# Fitting a helical minibinder to a DUF2154 protein

Let's begin with the surface the binder covered: a stretch of loops and strands on a DUF2154 domain-containing protein from the Terrabacteria group. Much of it was glycine and alanine, with larger nonpolar side chains and a few charged ones scattered among them.

Here is the target: MSNAINQTIDVGFPEGEKLRLRIRVGGCRLRVRPGGGDRWVTGTYHDPTGTLPCRVVEDGSTLEITQGLNVSSLTGVFSGVPTLELTLGTAKPYRLVLEGGATESTLDLGGLPITDLELRQGAGKYEIDFSAPNPVMMDELDIDGGAFGLELRNLANANFREMEVDGGASSYTLDFGGNLVRPAEVKLSTGVSTVTIAIPSNTAAKVEAETMLGTIDVGDGFTKQEGAFWTAAAVAGGKPVLTIKAEVALGALRLRQTTPTQALPTGNAG

And here is the starting binder, 74 residues in three helices: SDEKREEVIALAIEKFEENAPVFFAAFLKNGEKLKEKYKKASKEAAEFLLNADYDDKDKLADKVVDIFIKILLQ

Backbone model:
Amino acid sequence: MSNAINQTIDVGFPEGEKLRLRIRVGGCRLRVRPGGGDRWVTGTYHDPTGTLPCRVVEDGSTLEITQGLNVSSLTGVFSGVPTLELTLGTAKPYRLVLEGGATESTLDLGGLPITDLELRQGAGKYEIDFSAPNPVMMDELDIDGGAFGLELRNLANANFREMEVDGGASSYTLDFGGNLVRPAEVKLSTGVSTVTIAIPSNTAAKVEAETMLGTIDVGDGFTKQEGAFWTAAAVAGGKPVLTIKAEVALGALRLRQTTPTQALPTGNAG
Amino acid sequence: SDEKREEVIALAIEKFEENAPVFFAAFLKNGEKLKEKYKKASKEAAEFLLNADYDDKDKLADKVVDIFIKILLQ
Repeated sequence: MSNAINQTIDVGFPEGEKLRLRIRVGGCRLRVRPGGGDRWVTGTYHDPTGTLPCRVVEDGSTLEITQGLNVSSLTGVFSGVPTLELTLGTAKPYRLVLEGGATESTLDLGGLPITDLELRQGAGKYEIDFSAPNPVMMDELDIDGGAFGLELRNLANANFREMEVDGGASSYTLDFGGNLVRPAEVKLSTGVSTVTIAIPSNTAAKVEAETMLGTIDVGDGFTKQEGAFWTAAAVAGGKPVLTIKAEVALGALRLRQTTPTQALPTGNAG
Repeated sequence: SDEKREEVIALAIEKFEENAPVFFAAFLKNGEKLKEKYKKASKEAAEFLLNADYDDKDKLADKVVDIFIKILLQ
């Protein structure tokens, strides 16, 4: 292994508004976490092969980080898989666009002030956690993908108005943990897949579920009414409602209730 | 049976992962048309599985993947 690439990334927030962060990765392991504070993006890139460049381009209110997409870089060698590790900041709100290739990605987007999130994934696996509430309102959470695994955790913390998942062939887990603070709509359409939708027992939700060829397996705690599966909180009324329409062409859709995680510091004890 | 069908689908998912470079190429080629092609491929694979004989699940999973590959690379 000669001439490996080792690169430090350190980019501050630009002046102005309507910021956009675009991260395009071809063939690397991507790790993203919060905690950047007043710096927009800090991190490191390592490519032991030395053949898969990572470019960082600042253009006004847009920051674009691109790895490996513009070369015949996927011919792979035994040198190992490149790694891109990024810490994202919170000083200003921004739109986040993630485009992924054929590797494993693990992201914690908790607490980040994301106004829109777009994920385009060709192949591989994404695990995304919204470990803390988004301090701003997210307009759209939009996911398009090919043949990939997707695990989304604490989705209520993302604070989206609308979410759309258009998937191909994969395993999908959508866990709506966290705290749903306003009405939200979800549309999910997948091809050959297994889909699990997990909803906390105290979240008001209504789920319409369809399959062309397959199984819809609804766990305990849902009441079927008006063509949808309702949580008890939705039947009772008085809470913001999560409305989900899910279509799985071939495979299985599993609908499950989960135990809410209590956040100690909010202190609504009476 | 539902169990046999589920096993074929699980096998197909594994085979999609094993063919990741092909699906990555399809992702780059199709752009915004990817969604429609996945819907078409899913419909054709469903029709195939509805009429299939489940004696050889691995071959059925291979055929499902082949249907997707042909449509995505058109």

Helix 1 of the binder ran across the site from target Leu213 to Leu69, helix 2 lay against the target loops holding Gly146, Gly168 and Leu250, and helix 3 touched target Val192. Every structure and binding outcome here came from computational prediction, and none was measured. Each trial changed the best design so far, which I'll call the template, and was judged against it.

## Trial 1: D2P

D2P, at the start of helix 1, was predicted to leave binding about the same. Neither aspartate nor proline held a steady contact with the target, although binder Ser42, farther away, lost its packing against target Gly191. Proline is often tolerated in the first turn of a helix, which may be why it cost nothing evident. The template stayed.

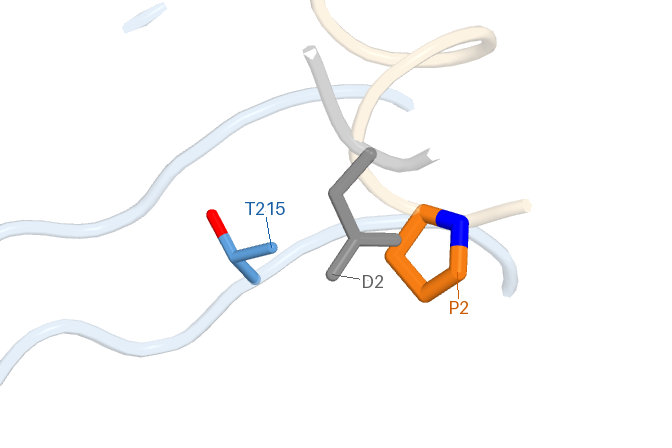
D2P is shown with the old side chain in gray, the new one in orange and target Thr215 in blue. These views use one predicted model apiece and draw its polar contacts as dashes; some don't hold up in repeat predictions, and the text doesn't count them.

## Trial 2: E6V + A46I

Predicted binding hardly moved with E6V + A46I. In helix 1, Glu6 had only grazed target Ala252 and Arg254, whereas valine rested against Gly251 and Ala252. In helix 2, isoleucine at 46 kept target Leu250 but exchanged Met212 for Ala249. New contacts also appeared elsewhere along helix 1, yet they brought no net benefit, and the pair was dropped.

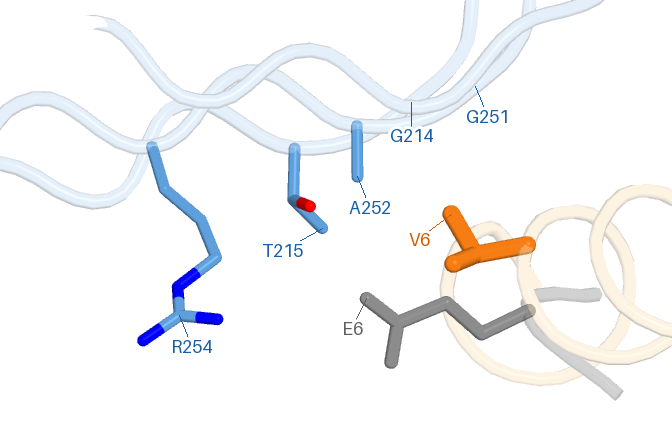
E6V is shown with target Gly251, Ala252 and Arg254.

## Trial 3: F27H + Y38F

F27H + Y38F made little difference to predicted binding. In helix 1, histidine at 27 kept target Gln121 and Gly122 but gave up Arg120. In helix 2, phenylalanine at 38 lay on target Gly146 and Gly168 just as tyrosine had. Glycines leave backbone exposed for a flat ring to cover, so the ring probably mattered more than its hydroxyl. Neither change was kept.

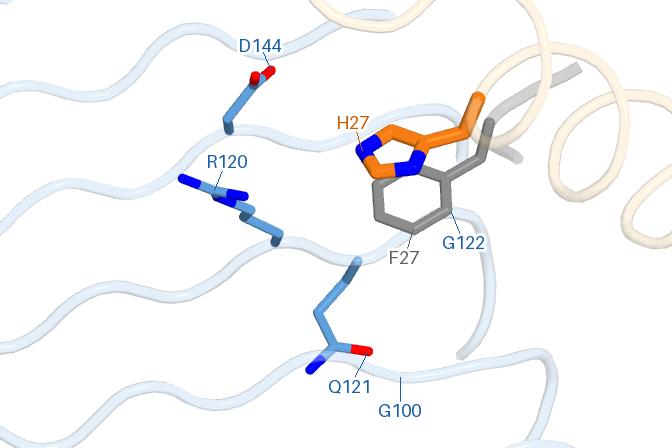
F27H appears beside target Arg120, Gln121 and Gly122.

## Trial 4: E6Y

E6Y was predicted neither to strengthen nor to weaken binding appreciably. Tyrosine settled against target Gly214 and Thr215, replacing the glutamate's faint touch on Ala252 and Arg254. The contacts alone don't explain why that packing earned nothing, and the template stood.

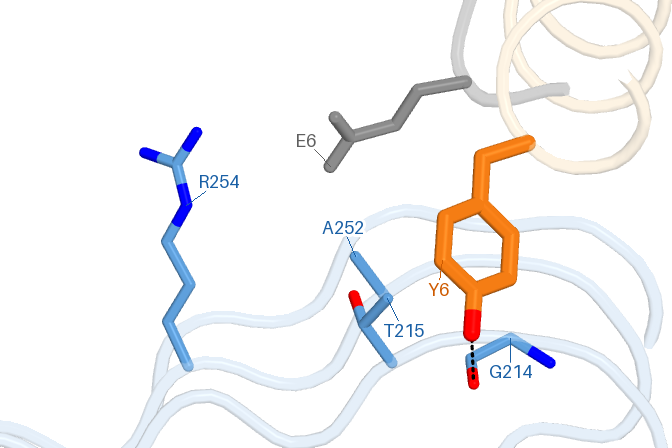
E6Y is drawn with target Gly214, Thr215, Ala252 and Arg254.

## Trial 5: A45Y

A45Y was predicted to weaken binding greatly. Ala45, in helix 2, had just brushed target Leu250, and with tyrosine there the binder could no longer be placed reliably. That leaves us no new contacts to read. My inference is that the alanine occupied a space too tight for an aromatic ring. The change was discarded.

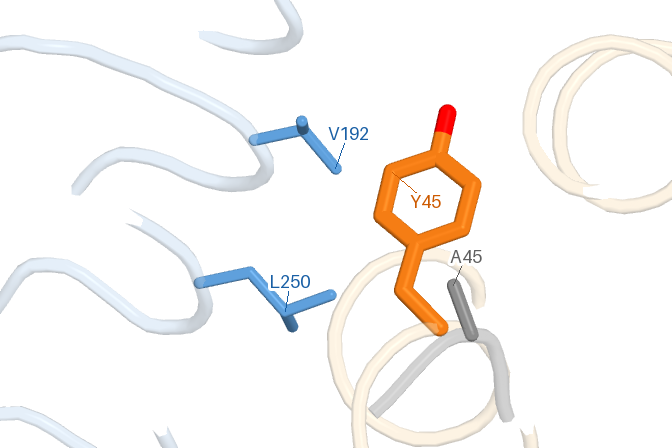
The A45Y variant is laid onto the earlier design's pose, with target Val192 and Leu250.

## Trial 6: I9G + A20F

With I9G + A20F, both in helix 1, predicted binding weakened. Ile9 had nestled against target Val192, Leu250 and Gly251, while Ala20 had lightly touched target Ala102 and Ala123. The variant's position on the target was uncertain. Glycine could have loosened the helix, or phenylalanine could have crowded the interface, and we can't separate the two. Both were left behind.

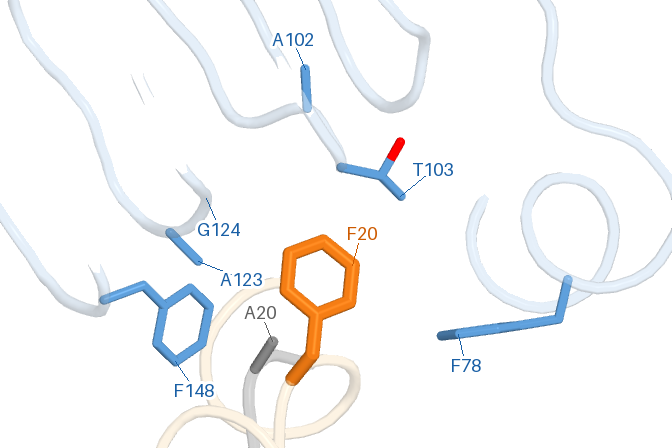
A20F is shown among target residues including Ala102, Ala123 and Phe148.

## Trial 7: I9M

I9M left computed binding essentially level. Methionine retained the isoleucine's contacts with target Val192 and Leu250 and lost the one with Gly251. This nonpolar patch apparently accepted a flexible chain as readily as a branched one. The template kept its isoleucine.

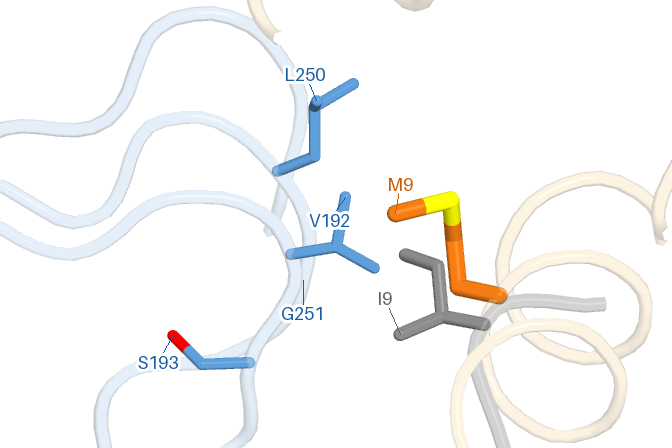
I9M appears with target Val192, Ser193, Leu250 and Gly251.

## Trial 8: R5E

R5E reversed a charge in helix 1, with little effect on predicted binding. Arginine and glutamate both leaned on target Leu213. Since leucine offers no charge to pair with, the contact probably relied on the hydrocarbon stem that both side chains have. The starting design remained the template.

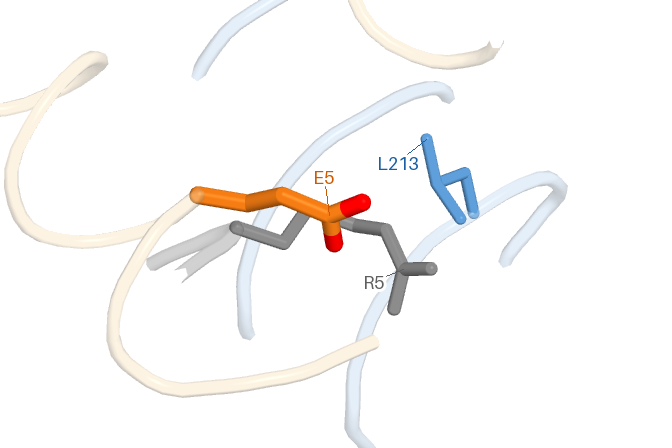
R5E is shown next to target Leu213.

## Trial 9: I9A + A46L

I9A + A46L was predicted to strengthen binding. Alanine at 9 kept target Leu250 but released Val192 and Gly251, while leucine at 46 kept target Met212 and traded Leu250 for Leu213. Elsewhere, binder Glu6 gained packing with target Ala252, and binder Leu28 with target Leu69 and Asn70.

Notice that one side chain shrank as another grew over the same nonpolar patch. That may have let the helices seat better, though neither change was tried alone. The pair became the new template.

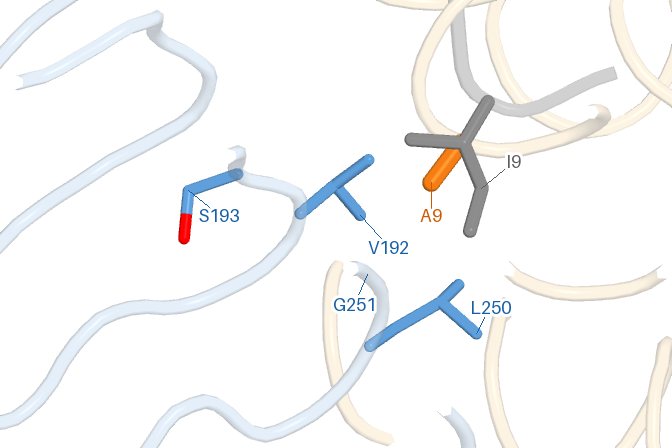
I9A is drawn with target Val192, Ser193, Leu250 and Gly251.

## Trial 10: R5F

Predicted binding strengthened with R5F. Arginine had reached only target Leu213, but phenylalanine touched both Leu213 and Leu250. Recall that swapping the charge here had done little. A ring able to cover two leucines plausibly buried more nonpolar surface than either charged residue could. This change came alone, so it earned the credit, and it joined the template.

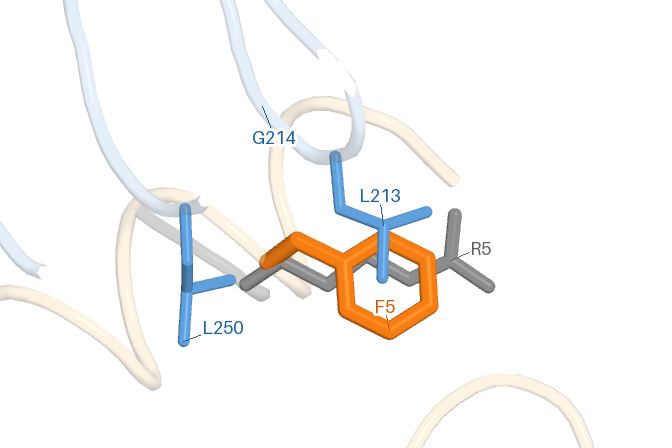
R5F appears with target Leu213, Gly214 and Leu250.

## Trial 11: L28F + Y38R

L28F + Y38R was predicted to weaken binding. Leu28, in helix 1, only skimmed target Leu69 and Val71 in this template, and phenylalanine made fuller contact with Leu69. Arginine at 38 replaced the tyrosine's packing over target Gly146 and Gly168 with a salt bridge to Asp144 and hydrogen bonds to the backbone of Gly145 and Asp166.

Meanwhile, binder Lys35 lost its own salt bridge to target Asp144, and binder Phe68 lost target Ala169. Perhaps arginine displaced a neighbor while uncovering the glycines, though Phe28 may share the blame. The template was unchanged.

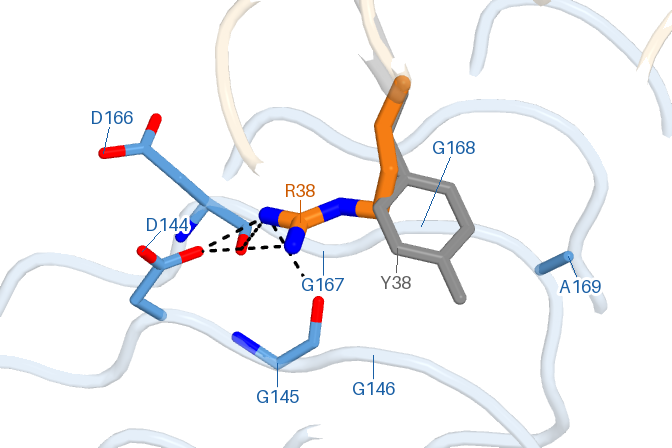
Y38R is shown with target Asp144, Gly145, Gly146, Asp166 and Gly168.

## Trial 12: A25E + F68W

Binding was predicted to hold steady with A25E + F68W. Position 25, in helix 1, had no lasting target contact as either residue. In helix 3, tryptophan at 68 kept the phenylalanine's partners, target Ala169 and Val192, and spread onto Gly168 and Gly191. There seemed to be room for the larger ring, but the pair was not adopted.

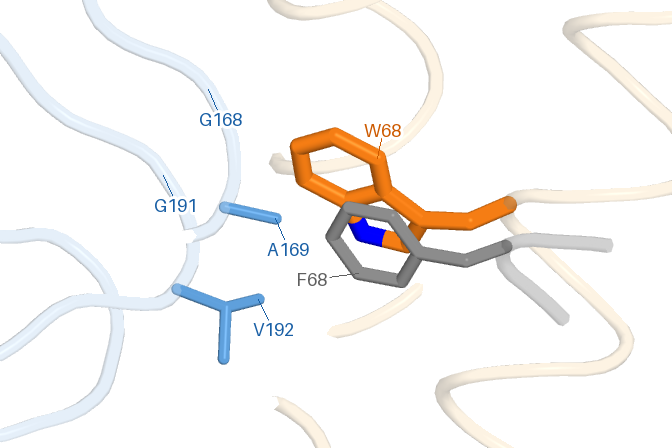
F68W is drawn with target Gly168, Ala169, Gly191 and Val192.

## Trial 13: S42T + F68W

S42T + F68W strengthened predicted binding. In helix 2, Ser42 had made only glancing contact with target Gly191, Val192 and Ala249, whereas threonine sat against Gly191. Tryptophan at 68 touched target Ala169 and Val192, as phenylalanine had.

Threonine's extra methyl group may have filled a small gap. The previous trial points that way, but S42T was never tried alone and might have needed the tryptophan. Both changes entered the template.

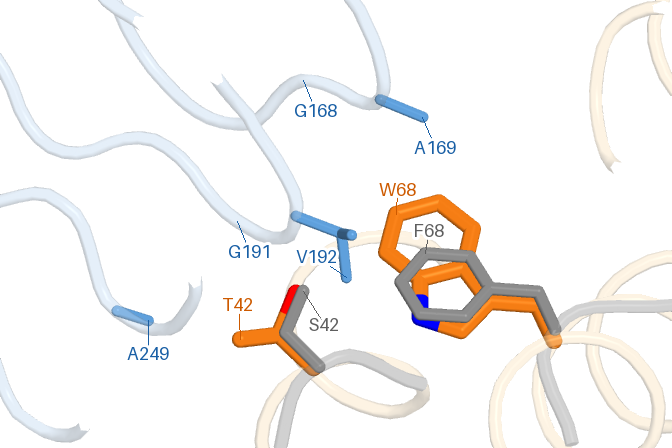
S42T + F68W is shown with target Ala169, Gly191, Val192 and Ala249.

## Trial 14: E17F + G31Y

The prediction for E17F + G31Y was weaker binding. Position 17, in helix 1, lay against target Phe148 before and after. In the loop after that helix, Gly31 had hydrogen-bonded to target Arg120 through its backbone, and tyrosine both hydrogen-bonded to that arginine and pressed against it.

The losses were elsewhere: binder Phe27, Lys35 and Val64 lost packing with target Glu99, Asp144 and Leu250, respectively. Glycine permits turns that other residues resist, so a strained loop is one possibility, although Phe17 can't be excluded. The pair was rejected.

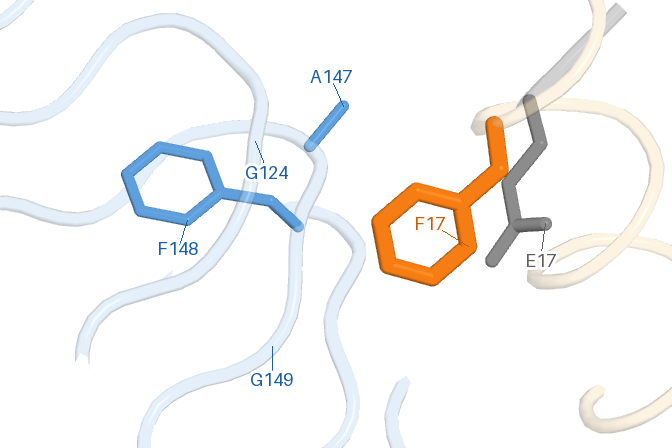
E17F appears with target Gly124, Ala147, Phe148 and Gly149.

## Trial 15: E32K + K35R

E32K + K35R was predicted to weaken binding. Loop position 32 scarcely reached target Arg120 with either charge. In helix 2, Lys35 had formed a salt bridge with target Asp144, and arginine extended this to Asp142 and Asp166, while binder Leu28 lost target Leu69.

Why didn't the extra salt bridges pay? Lys32 may have been repelled by target Arg120, or stripping water from the charged groups may have cost too much. The contacts don't settle it, and neither change was kept.

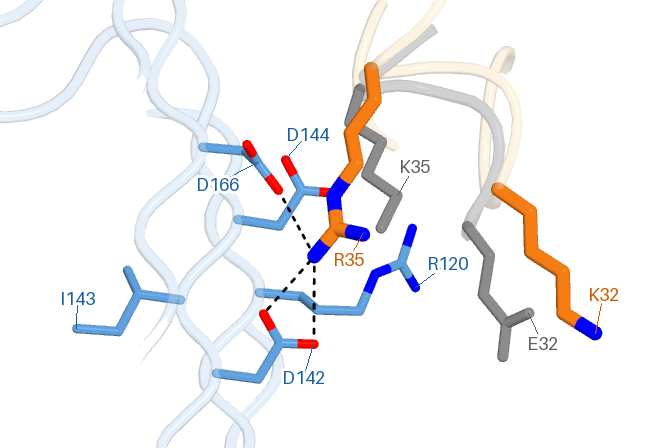
E32K + K35R is shown with target Arg120, Asp142, Asp144 and Asp166.

## Trial 16: L50F

With L50F, predicted binding stayed about where it was. Leucine and phenylalanine at this helix 2 position both rested on target Leu213. The ring found no additional partner, suggesting that leucine already supplied enough nonpolar surface. The template kept Leu50.

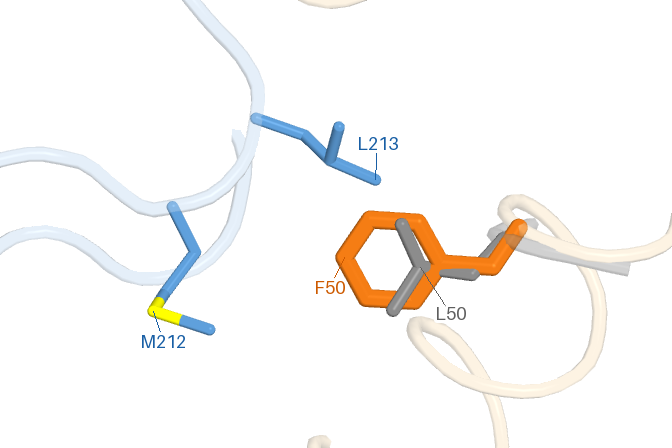
L50F is drawn beside target Met212 and Leu213.

## R5F + I9A + S42T + A46L + F68W

The best design overall was the template from trial 13. It carried these five changes, had a confidently modelled interface, and was predicted to bind far more strongly than the start.

Here is its sequence: SDEKFEEVAALAIEKFEENAPVFFAAFLKNGEKLKEKYKKATKEALEFLLNADYDDKDKLADKVVDIWIKILLQ

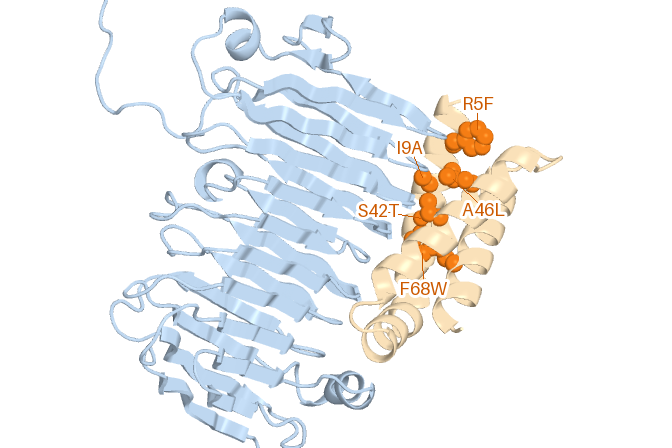
The whole final complex is shown with the target in pale blue, the binder in pale orange and the side chains that differ from the start as orange spheres.

So what did this target want? At target Met212, Leu213 and Leu250, the predictions favored nonpolar side chains of complementary sizes: an aromatic ring at binder position 5, and small Ala9 paired with larger Leu46, alongside Leu49, Leu50 and Val64. Around target Ala169, Gly191 and Val192, they favored binder Thr42 together with Trp68, with Ile13 and Phe16 sharing that patch. Binder Phe23, Phe24, Phe27 and Tyr38 laid rings over the glycine-rich surface, although only the last two were ever varied.

For polar contacts, the favored design paired binder Lys35 with target Asp144, the backbone of binder Gly31 with target Arg120, and binder Glu6 with target Thr215 and Arg254.

The predictions argued most clearly against a bulky ring at binder position 45. They also disfavored I9G + A20F, L28F + Y38R, E17F + G31Y and E32K + K35R, each as a pair. Overall, they favored closely fitted nonpolar packing, and extra contacts or salt bridges were no guarantee of a gain.